# Fitting a nanobody to the helices of HypA

How can a binder cover exposed hydrophobic side chains while accommodating the charges around them? That is the problem on this mostly helical patch of HypA, a hydrogenase maturation factor from Eubacteriales.

Target sequence: MHELPIMEDVLNIVVDFGLRNNANKIVKINLRASALSGIIPKWATIFFKMISRDTIAQDAILEFAISPIRVNCRDCFQESDIQTNPPVFVCSACGSDEVSILSGRDLRIESIGIL

Starting nanobody: QVQLQESGGGLVQPGGSLTLSCAASGYTSNIPLMGWFRQAPGKENEGVAAIFVGDGSPTYADSVKGRFTISRDNAKDTVYLRMNSLKPEDTAIYYCASVVRNPSLRRYEMYWGQGTQVTVSS

This is the structural model for those sequences.
């Protein structure tokens, strides 16, 4: 289970940001997660609700944008996104399985709404 | 400092029912969330259901919603998972988990039970 420590890091970052900017409350957190991160937004949101209690981020709304996995084909040299869930690592243009993964495994905070 | 003991697993036919229980003991005053996770052979651990201790709000994985019910007996520090309409796909080791606030480290930690096997087979 990896959502809990990731959400603790998010909390620390947004609370620190809010305090440094004299915010009274964090109302929204926009997150971008790679499809390779393995983040399940439903469980991440539940963990964030739990850990954010009694902080300025309590009741903040989380919004997740999931970035698709991007690959480069070693046979046809086209870049493409992996569209399958679970991911099947094949070139969408020619069907080759000789692909190199271009995407990272990261999660990042895109923006923080404060009051 | 939290110990979790599951019980209630077993062998059941498709369409059958089981109720799992998980008793928490030790230092239980800082448990805001308890739940059930499962691991089927060759699959990753997945969340099944969770319940907030404060308001009793339940959450379910989509695969079990409408069939499983999580509940808590506050007086006994015990969480139950009533599983109805069981399918072969529900076959797994079911783990009780609690999330505990560690005030010395100012972070949350997960504690796990040893697991109880649920097998749904003819």
């Amino acid at each position: 289970m990896h959502e809990l420590p990731i959400m603790e890091d998010v909390l620390n970052i947004v609370v620190d940001f809010g305090l440094r900017n004299n915010a009274n409350k964090i109302v929204k957190i926009n997150l971008r997660a790679s499809a390779l991160s393995g983040i399940i937004p439903k469980w991440a949101t539940i963990f964030f609700k739990m850990i954010s209690r009694d902080t300025i981020a309590q009741d903040a709304i989380l919004e997740f944008a999931i970035s698709p996995i991007r690959v480069n084909c070693r046979d046809c040299f086209q870049e493409s996104d992996i569209q399958t869930n679970p991911p099947v690592f094949v070139c969408s243009a020619c069907g080759s399985d000789e692909v190199s993964i271009l995407s990272g495994r990261d999660l990042r905070i895109e923006s923080i709404g404060i009051l | 400092q939290v110990q979790l003991q599951e019980s209630g697993g077993g062998l059941v036919q498709p369409g059958g029912s089981l109720t799992l229980s998980c008793a928490a003991s030790g230092y239980t005053s800082n448990i805001p969330l308890m739940g059930w996770f499962r691991q089927a052979p060759g699959k990753e651990n997945e969340g099944v259901a969770a319940i907030f201790v404060g308001d009793g709000s339940p959450t379910y994985a989509d695969s079990v919603k409408g069939r499983f019910t999580i509940s808590r007996d506050n007086a006994k520090d015990t969480v139950y998972l009533r599983m109805n309409s069981l399918k072969p796909e529900d076959t797994a080791i079911y783990y009780c988990a609690s999330v505990v606030r560690n005030p010395s480290l100012r972070r949350y930690e997960m504690y796990w039970g040893q697991g109880t096997q649920v097998t749904v087979s003819s």

Structures and binding changes all come from a model's predictions, not from measurement. Numbering is sequential along each chain, with no antibody scheme. Each design is made from, and compared with, the best so far: the baseline. All replacements are in the binder.

## Design 1

Q: Does T59->I hurt binding?

A: No, predicted binding is essentially unchanged. In CDR2, T59 lies against target K42, W43 and I46. Isoleucine keeps W43 and I46 but leaves K42, and binder F52 loses target K49. The greasier side chain offers no evident benefit, so T59 stays.

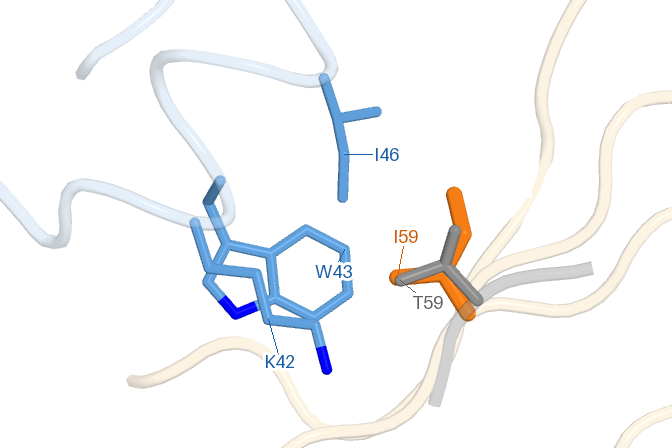
T59->I beside target K42, W43 and I46, with the old side chain gray, the new one orange and target residues blue. Throughout, dashed lines are the polar contacts of just the one model drawn; the discussion ignores those that don't recur across predictions.

## Design 2

Q: Would swapping the baseline for the R107->F variant improve our hit?

A: No, the model predicts a setback and cannot place the binder reliably. R107, in CDR3, only grazes target E8, so its contacts explain little. Perhaps a positive charge suits this acidic neighbor better than a nonpolar ring.

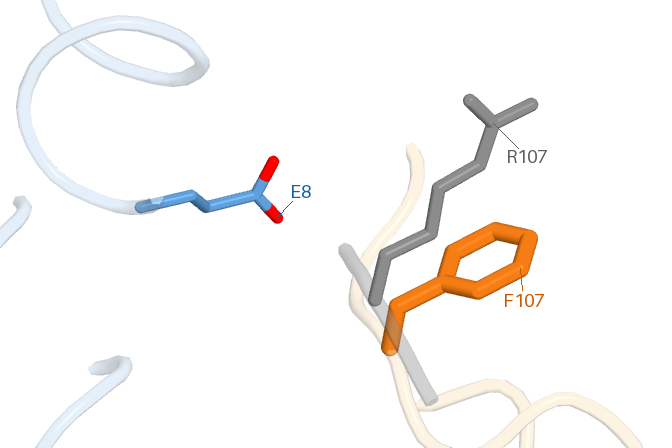
R107->F beside target E8.

## Design 3

Q: Should I worry about making P32->W and F52->W together?

A: Yes, binding is predicted to worsen. P32, in CDR1, rests on target M50, while F52 covers target I46, K49 and M50. The variant has no dependable binding position. Two tryptophans may crowd M50, though neither can be blamed individually.

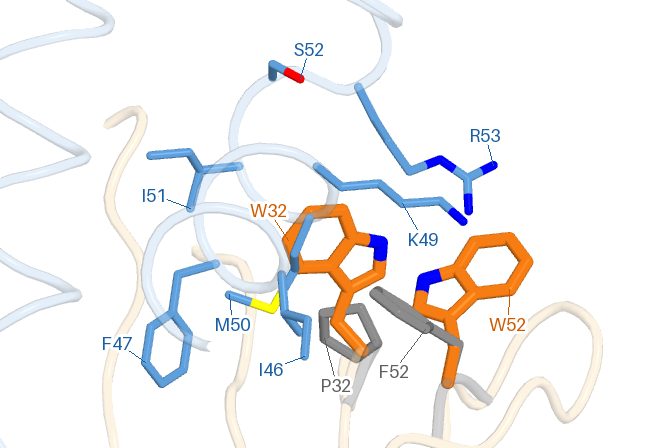
P32->W and F52->W laid onto the earlier pose, near target I46, K49 and M50.

## Design 4

Q: Does binding get worse or better with P32->V and Y108->I?

A: Worse, the model suggests, with the complex left uncertain. Both original residues touch target M50. Y108, in CDR3, also meets target L4 and I51 and makes a backbone hydrogen bond to E8. Isoleucine may cover too little, but valine could also be responsible.

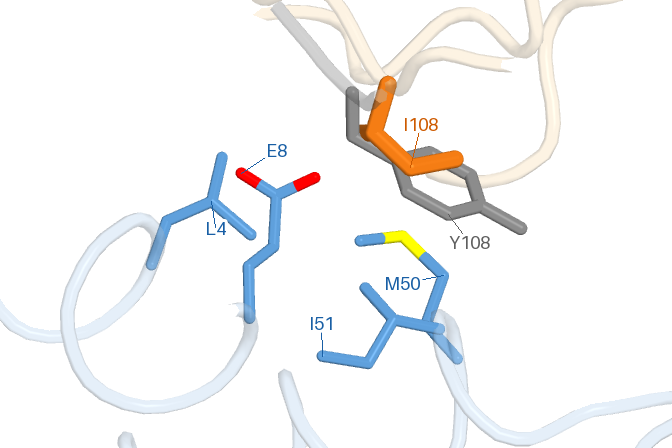
Y108->I laid onto the earlier pose, near target L4, E8, M50 and I51.

## Design 5

Q: Would P32->G strengthen the binder's grip?

A: Yes, the predicted grip strengthens. Glycine scarcely reaches target M50, where proline packed, yet V99 in CDR3 gains target L4 and F47. Removing the rigid ring may let the loops settle against the hydrophobic patch. This becomes the baseline.

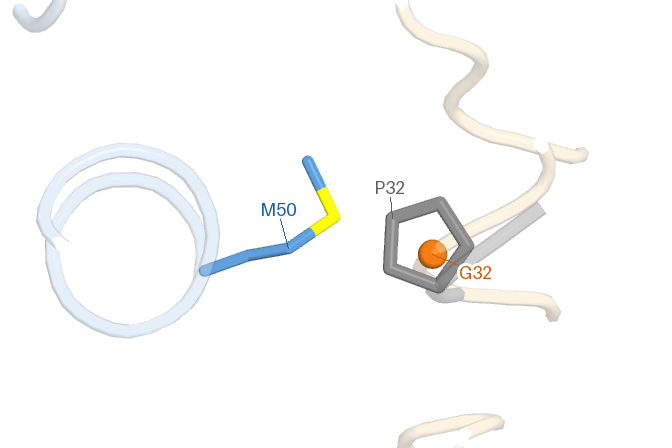
P32->G beside target M50.

## Design 6

Q: Does S57->E hurt binding?

A: No, computed binding barely moves. S57, in CDR2, has no lasting contact, whereas glutamate forms a salt bridge with target K49. An exposed ion pair may only just repay the cost of displacing water. The baseline stands.

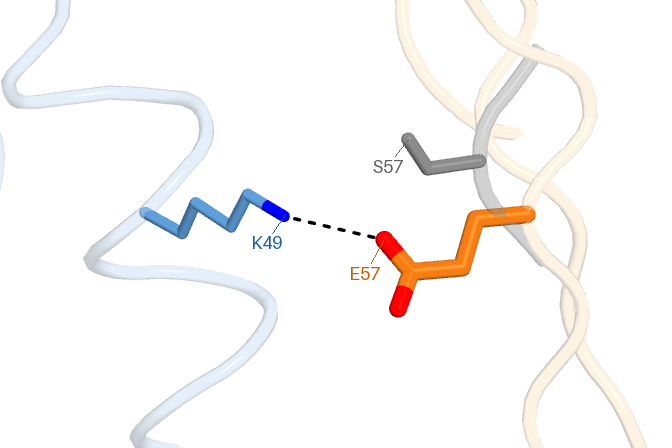
S57->E beside target K49.

## Design 7

Q: Would adopting G32->W and T59->V improve our hit?

A: No, a large setback is predicted, with no trustworthy placement. G32 skims target M50, and T59 touches target I46. Valine is about threonine's size, and isoleucine was tolerated there earlier, so the bulky tryptophan is the likelier, though unproven, cause.

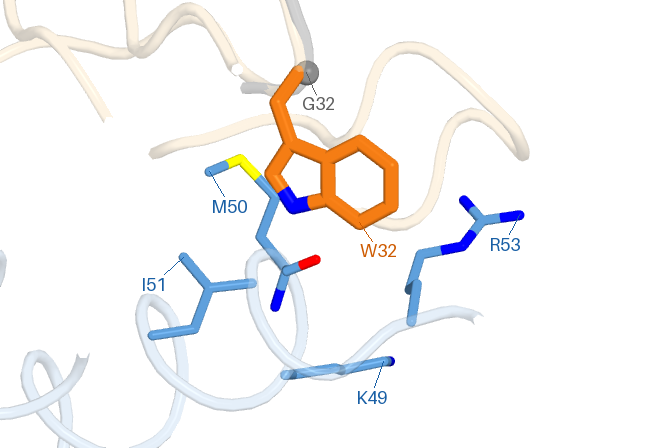
G32->W laid onto the earlier pose, near target K49, M50, I51 and R53.

## Design 8

Q: Should I be concerned about F52->M with T59->K?

A: Yes, the model expects weaker binding. Methionine retains phenylalanine's partners, target I46, K49 and M50, and lysine still touches I46. However, binder L33 in CDR1 loses target I46 and F47. Either replacement might disturb this neighboring packing, and lysine also brings positive charge near target K42.

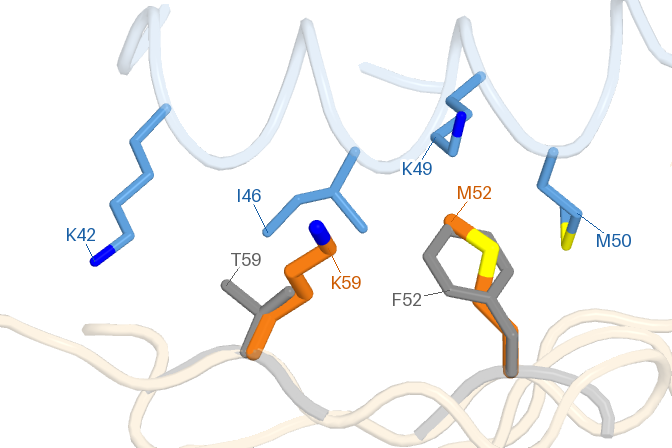
F52->M and T59->K among target K42, I46, K49 and M50.

## Design 9

Q: Is binding worse or better with G54->R and R101->Y?

A: Better, by the prediction. Neither original residue holds a steady contact. In CDR2, R54 now lies along target R53, despite their like charges, and forms a salt bridge with target D54. Y101, in CDR3, remains unengaged. The new reach into the target's loop plausibly helps, but the replacements are not separated. Both enter the baseline.

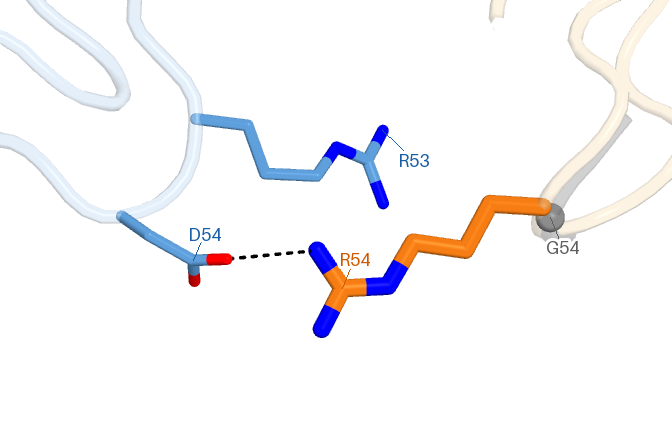
G54->R beside target R53 and D54.

## Design 10

Q: Would F52->W with R54->I strengthen the grip?

A: No, the modelled grip weakens. Tryptophan keeps target K49 and M50 but loses I46. Isoleucine gives up the salt bridge to target D54 and only brushes R53. Binder T59 and W112 gain target K42 and M1 respectively, apparently too little compensation.

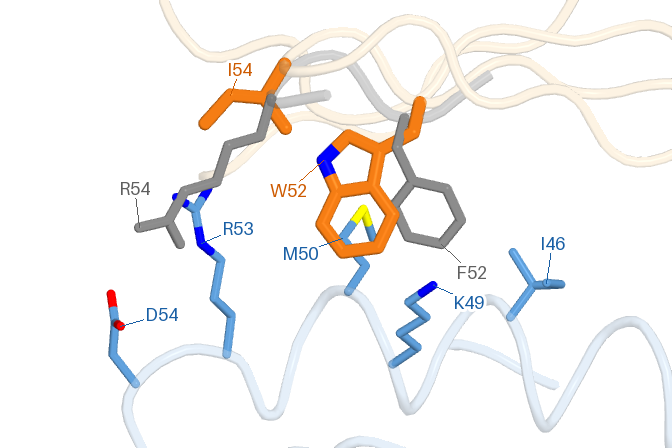
F52->W and R54->I near target I46, K49, M50, R53 and D54.

## Design 11

Q: Does L33->F hurt binding?

A: Yes, predicted binding falls sharply. Leucine sits against target I46 and F47, while phenylalanine meets F47 and M50. Binder N45 gains target M1, but binder T59, V99 and M110 lose target W43, F47 and M1 respectively. The larger ring seems to unseat the surrounding interface.

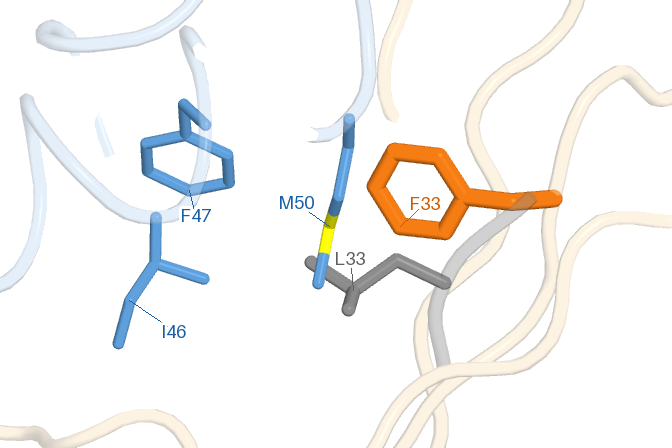
L33->F among target I46, F47 and M50.

## Design 12

Q: Would switching to L33->W and M110->V improve our hit?

A: No, the computed setback is large, and no convincing complex emerges. Tryptophan enlarges the side chain facing target I46 and F47, while valine shortens the CDR3 residue that reaches target M1 and F47. Crowding, lost reach or both could be at work.

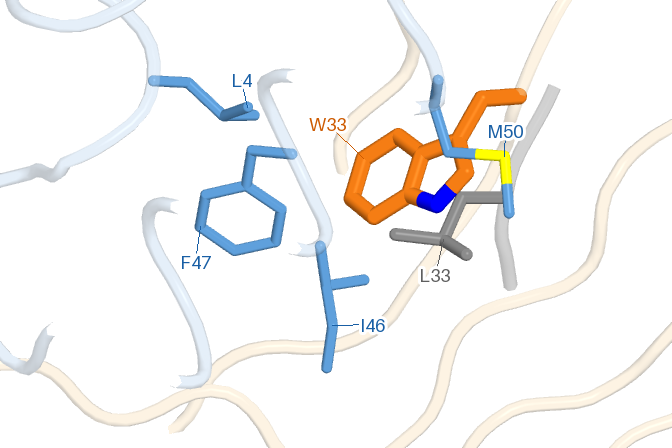
L33->W near target L4, I46, F47 and M50.

## Design 13

Q: Is L33->V cause for worry?

A: Yes, binding is predicted to worsen greatly, and the binder's placement becomes uncertain. Valine is shorter and branches nearer the backbone, so it may miss target I46 and F47. With both larger and smaller residues faring badly, leucine's particular shape appears to matter.

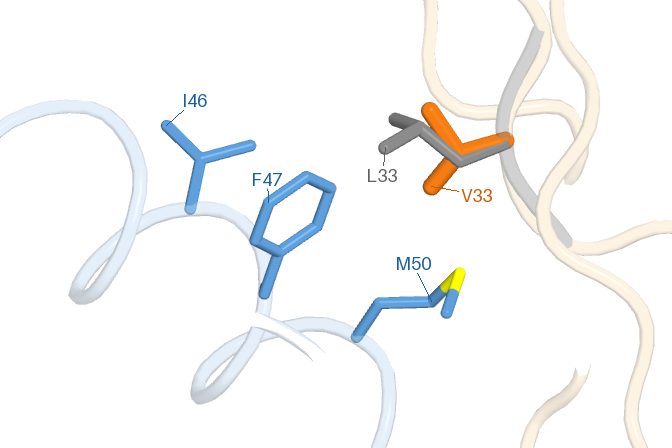
L33->V laid onto the earlier pose, near target I46, F47 and M50.

## Design 14

Q: Does binding get worse or better with G32->Y and Y108->W?

A: Much worse, the model predicts, with no reliable arrangement. Tyrosine adds bulk where glycine skims target M50, and tryptophan enlarges the ring against target L4, E8, M50 and I51. Crowding at position 32 would fit the earlier results, but this pair cannot establish it.

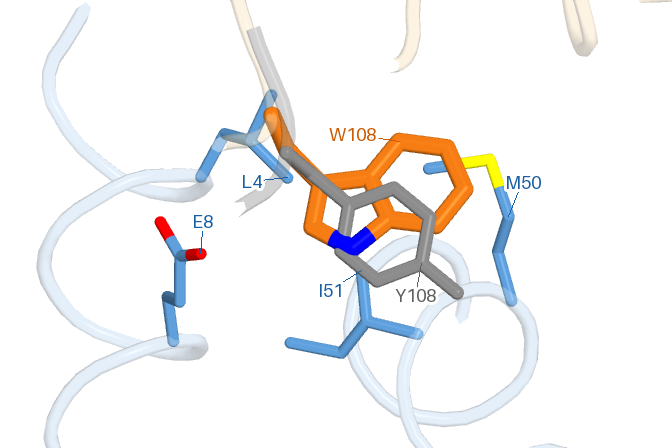
Y108->W near target L4, E8, M50 and I51.

## Design 15

Q: Would R107->H with Y108->V strengthen the grip?

A: No, the predicted grip weakens greatly. In this baseline, R107 forms salt bridges with target E8 and D9; histidine offers only a backbone hydrogen bond to E8. Valine retains target L4, I51 and its own backbone bond to E8, but stops packing against E8 and M50. Other contacts shift both ways. Lost charge pairing and reduced coverage may each contribute.

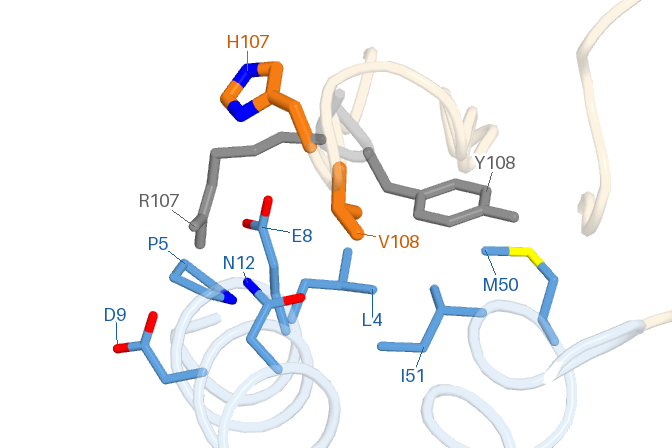
R107->H and Y108->V near target L4, E8, D9, M50 and I51.

## Design 16

Q: Do V99->F and R107->D hurt binding?

A: Yes, severely in the model, which finds no credible fit. V99 nestles among target L4, F47 and M50, where a ring may lack room. Aspartate would face target E8 and D9 with a repelling charge. Either could explain the decline.

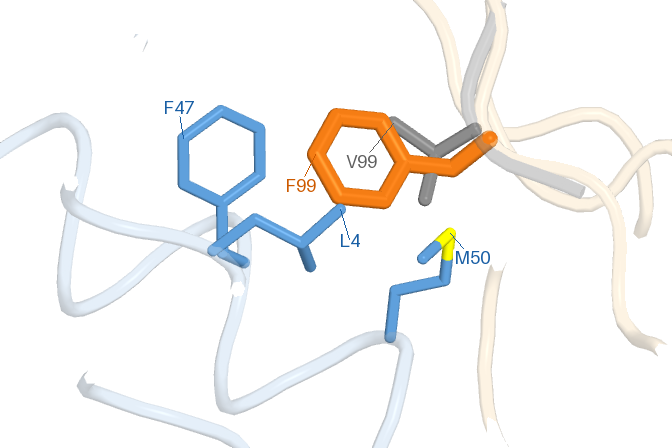
V99->F laid onto the earlier pose, near target L4, F47 and M50.

## Design 17

Q: Would adopting S57->E and Y108->W improve our hit?

A: Yes, an improvement is predicted. E57 adds the salt bridge to target K49, and W108 preserves tyrosine's contacts with a broader ring. Binder F37 takes up target W43 as T59 leaves it, and binder D55 pairs with target R53. S57->E alone was neutral on an earlier baseline, so tryptophan or the combination may be responsible. Both are kept. Tryptophan's fit here also points to G32->Y as the trouble in design 14.

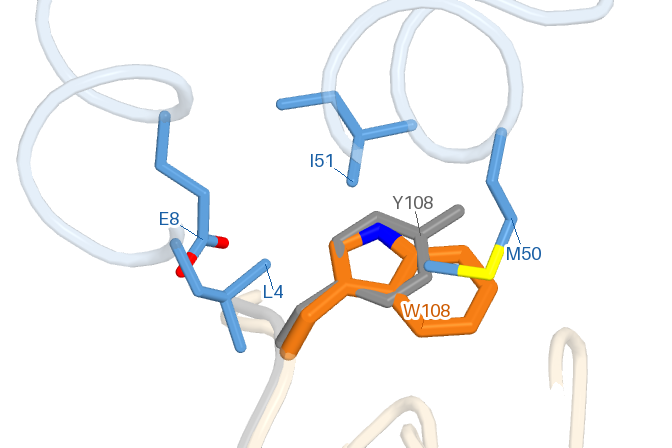
Y108->W against target L4, E8, M50 and I51.

## Design 18

Q: Should I worry about S29->K with G56->N?

A: No, they seem to leave predicted binding alone. Neither position, in CDR1 and CDR2 respectively, steadily touches the target before or after, which probably explains the indifference. Neither replacement is kept.

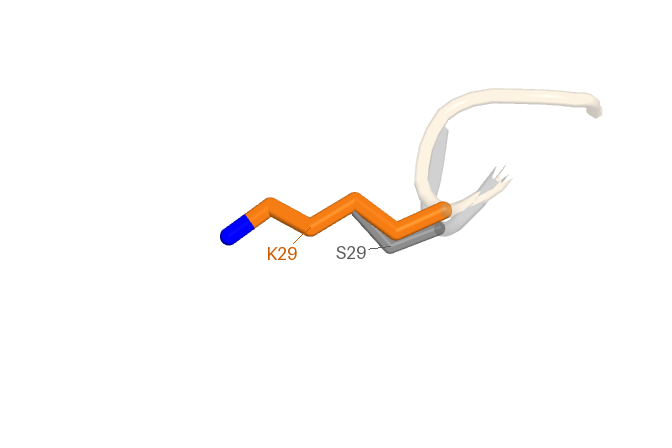
S29->K, with no target residue close enough to draw.

## Design 19

Q: Is binding worse or better with R54->E?

A: Worse, according to the model. Glutamate turns the like-charge encounter with target R53 into a salt bridge but forfeits the bridge to target D54. Binder F37 and F52 lose target W43 and R53 respectively, although binder T59 and W112 gain contacts. Glutamate may suit R53 while conflicting with the adjacent D54. R54 stays.

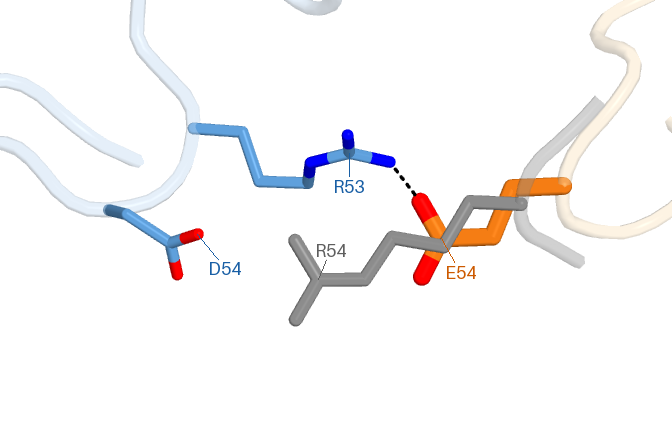
R54->E beside target R53 and D54.

## What this target wants

Design 17 is the best overall, carrying P32->G, G54->R, R101->Y, S57->E and Y108->W. It is predicted to bind far better than the start, with moderate confidence in the modelled interface.

Final sequence: QVQLQESGGGLVQPGGSLTLSCAASGYTSNIGLMGWFRQAPGKENEGVAAIFVRDGEPTYADSVKGRFTISRDNAKDTVYLRMNSLKPEDTAIYYCASVVYNPSLRRWEMYWGQGTQVTVSS

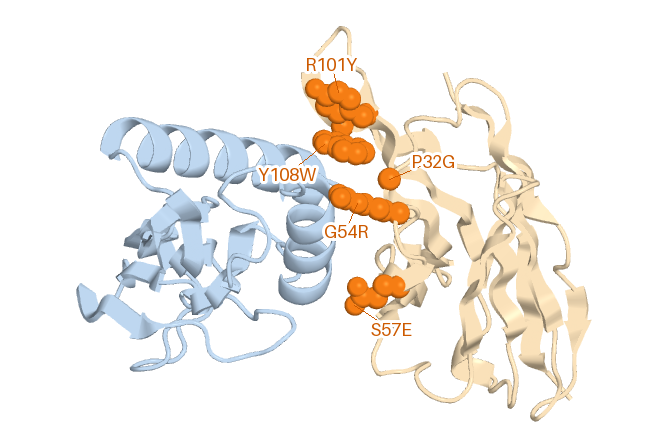
The final complex, with the target pale blue, the binder pale orange and changed side chains as orange spheres.

The predictions favor closely fitted hydrophobic side chains over target M1, L4, I46, F47, M50 and I51. The clearest preferences are for leucine at binder position 33 and glycine at 32. Changes made only in pairs suggest keeping F52, V99, M110 and a large aromatic at 108.

Around that core, they favor binder R107 facing target E8 and D9, and binder R54 reaching target D54. Binder E57 and D55 pair with target K49 and R53, although the E57 bridge alone brings no clear gain. Framework residues, never varied, complete the interface: F37 meets target M1 and W43, while Y60 and D62 hold target K42.

The predictions argue against adding bulk at binder position 32, resizing L33, or giving up the positive charge at 54 or 107.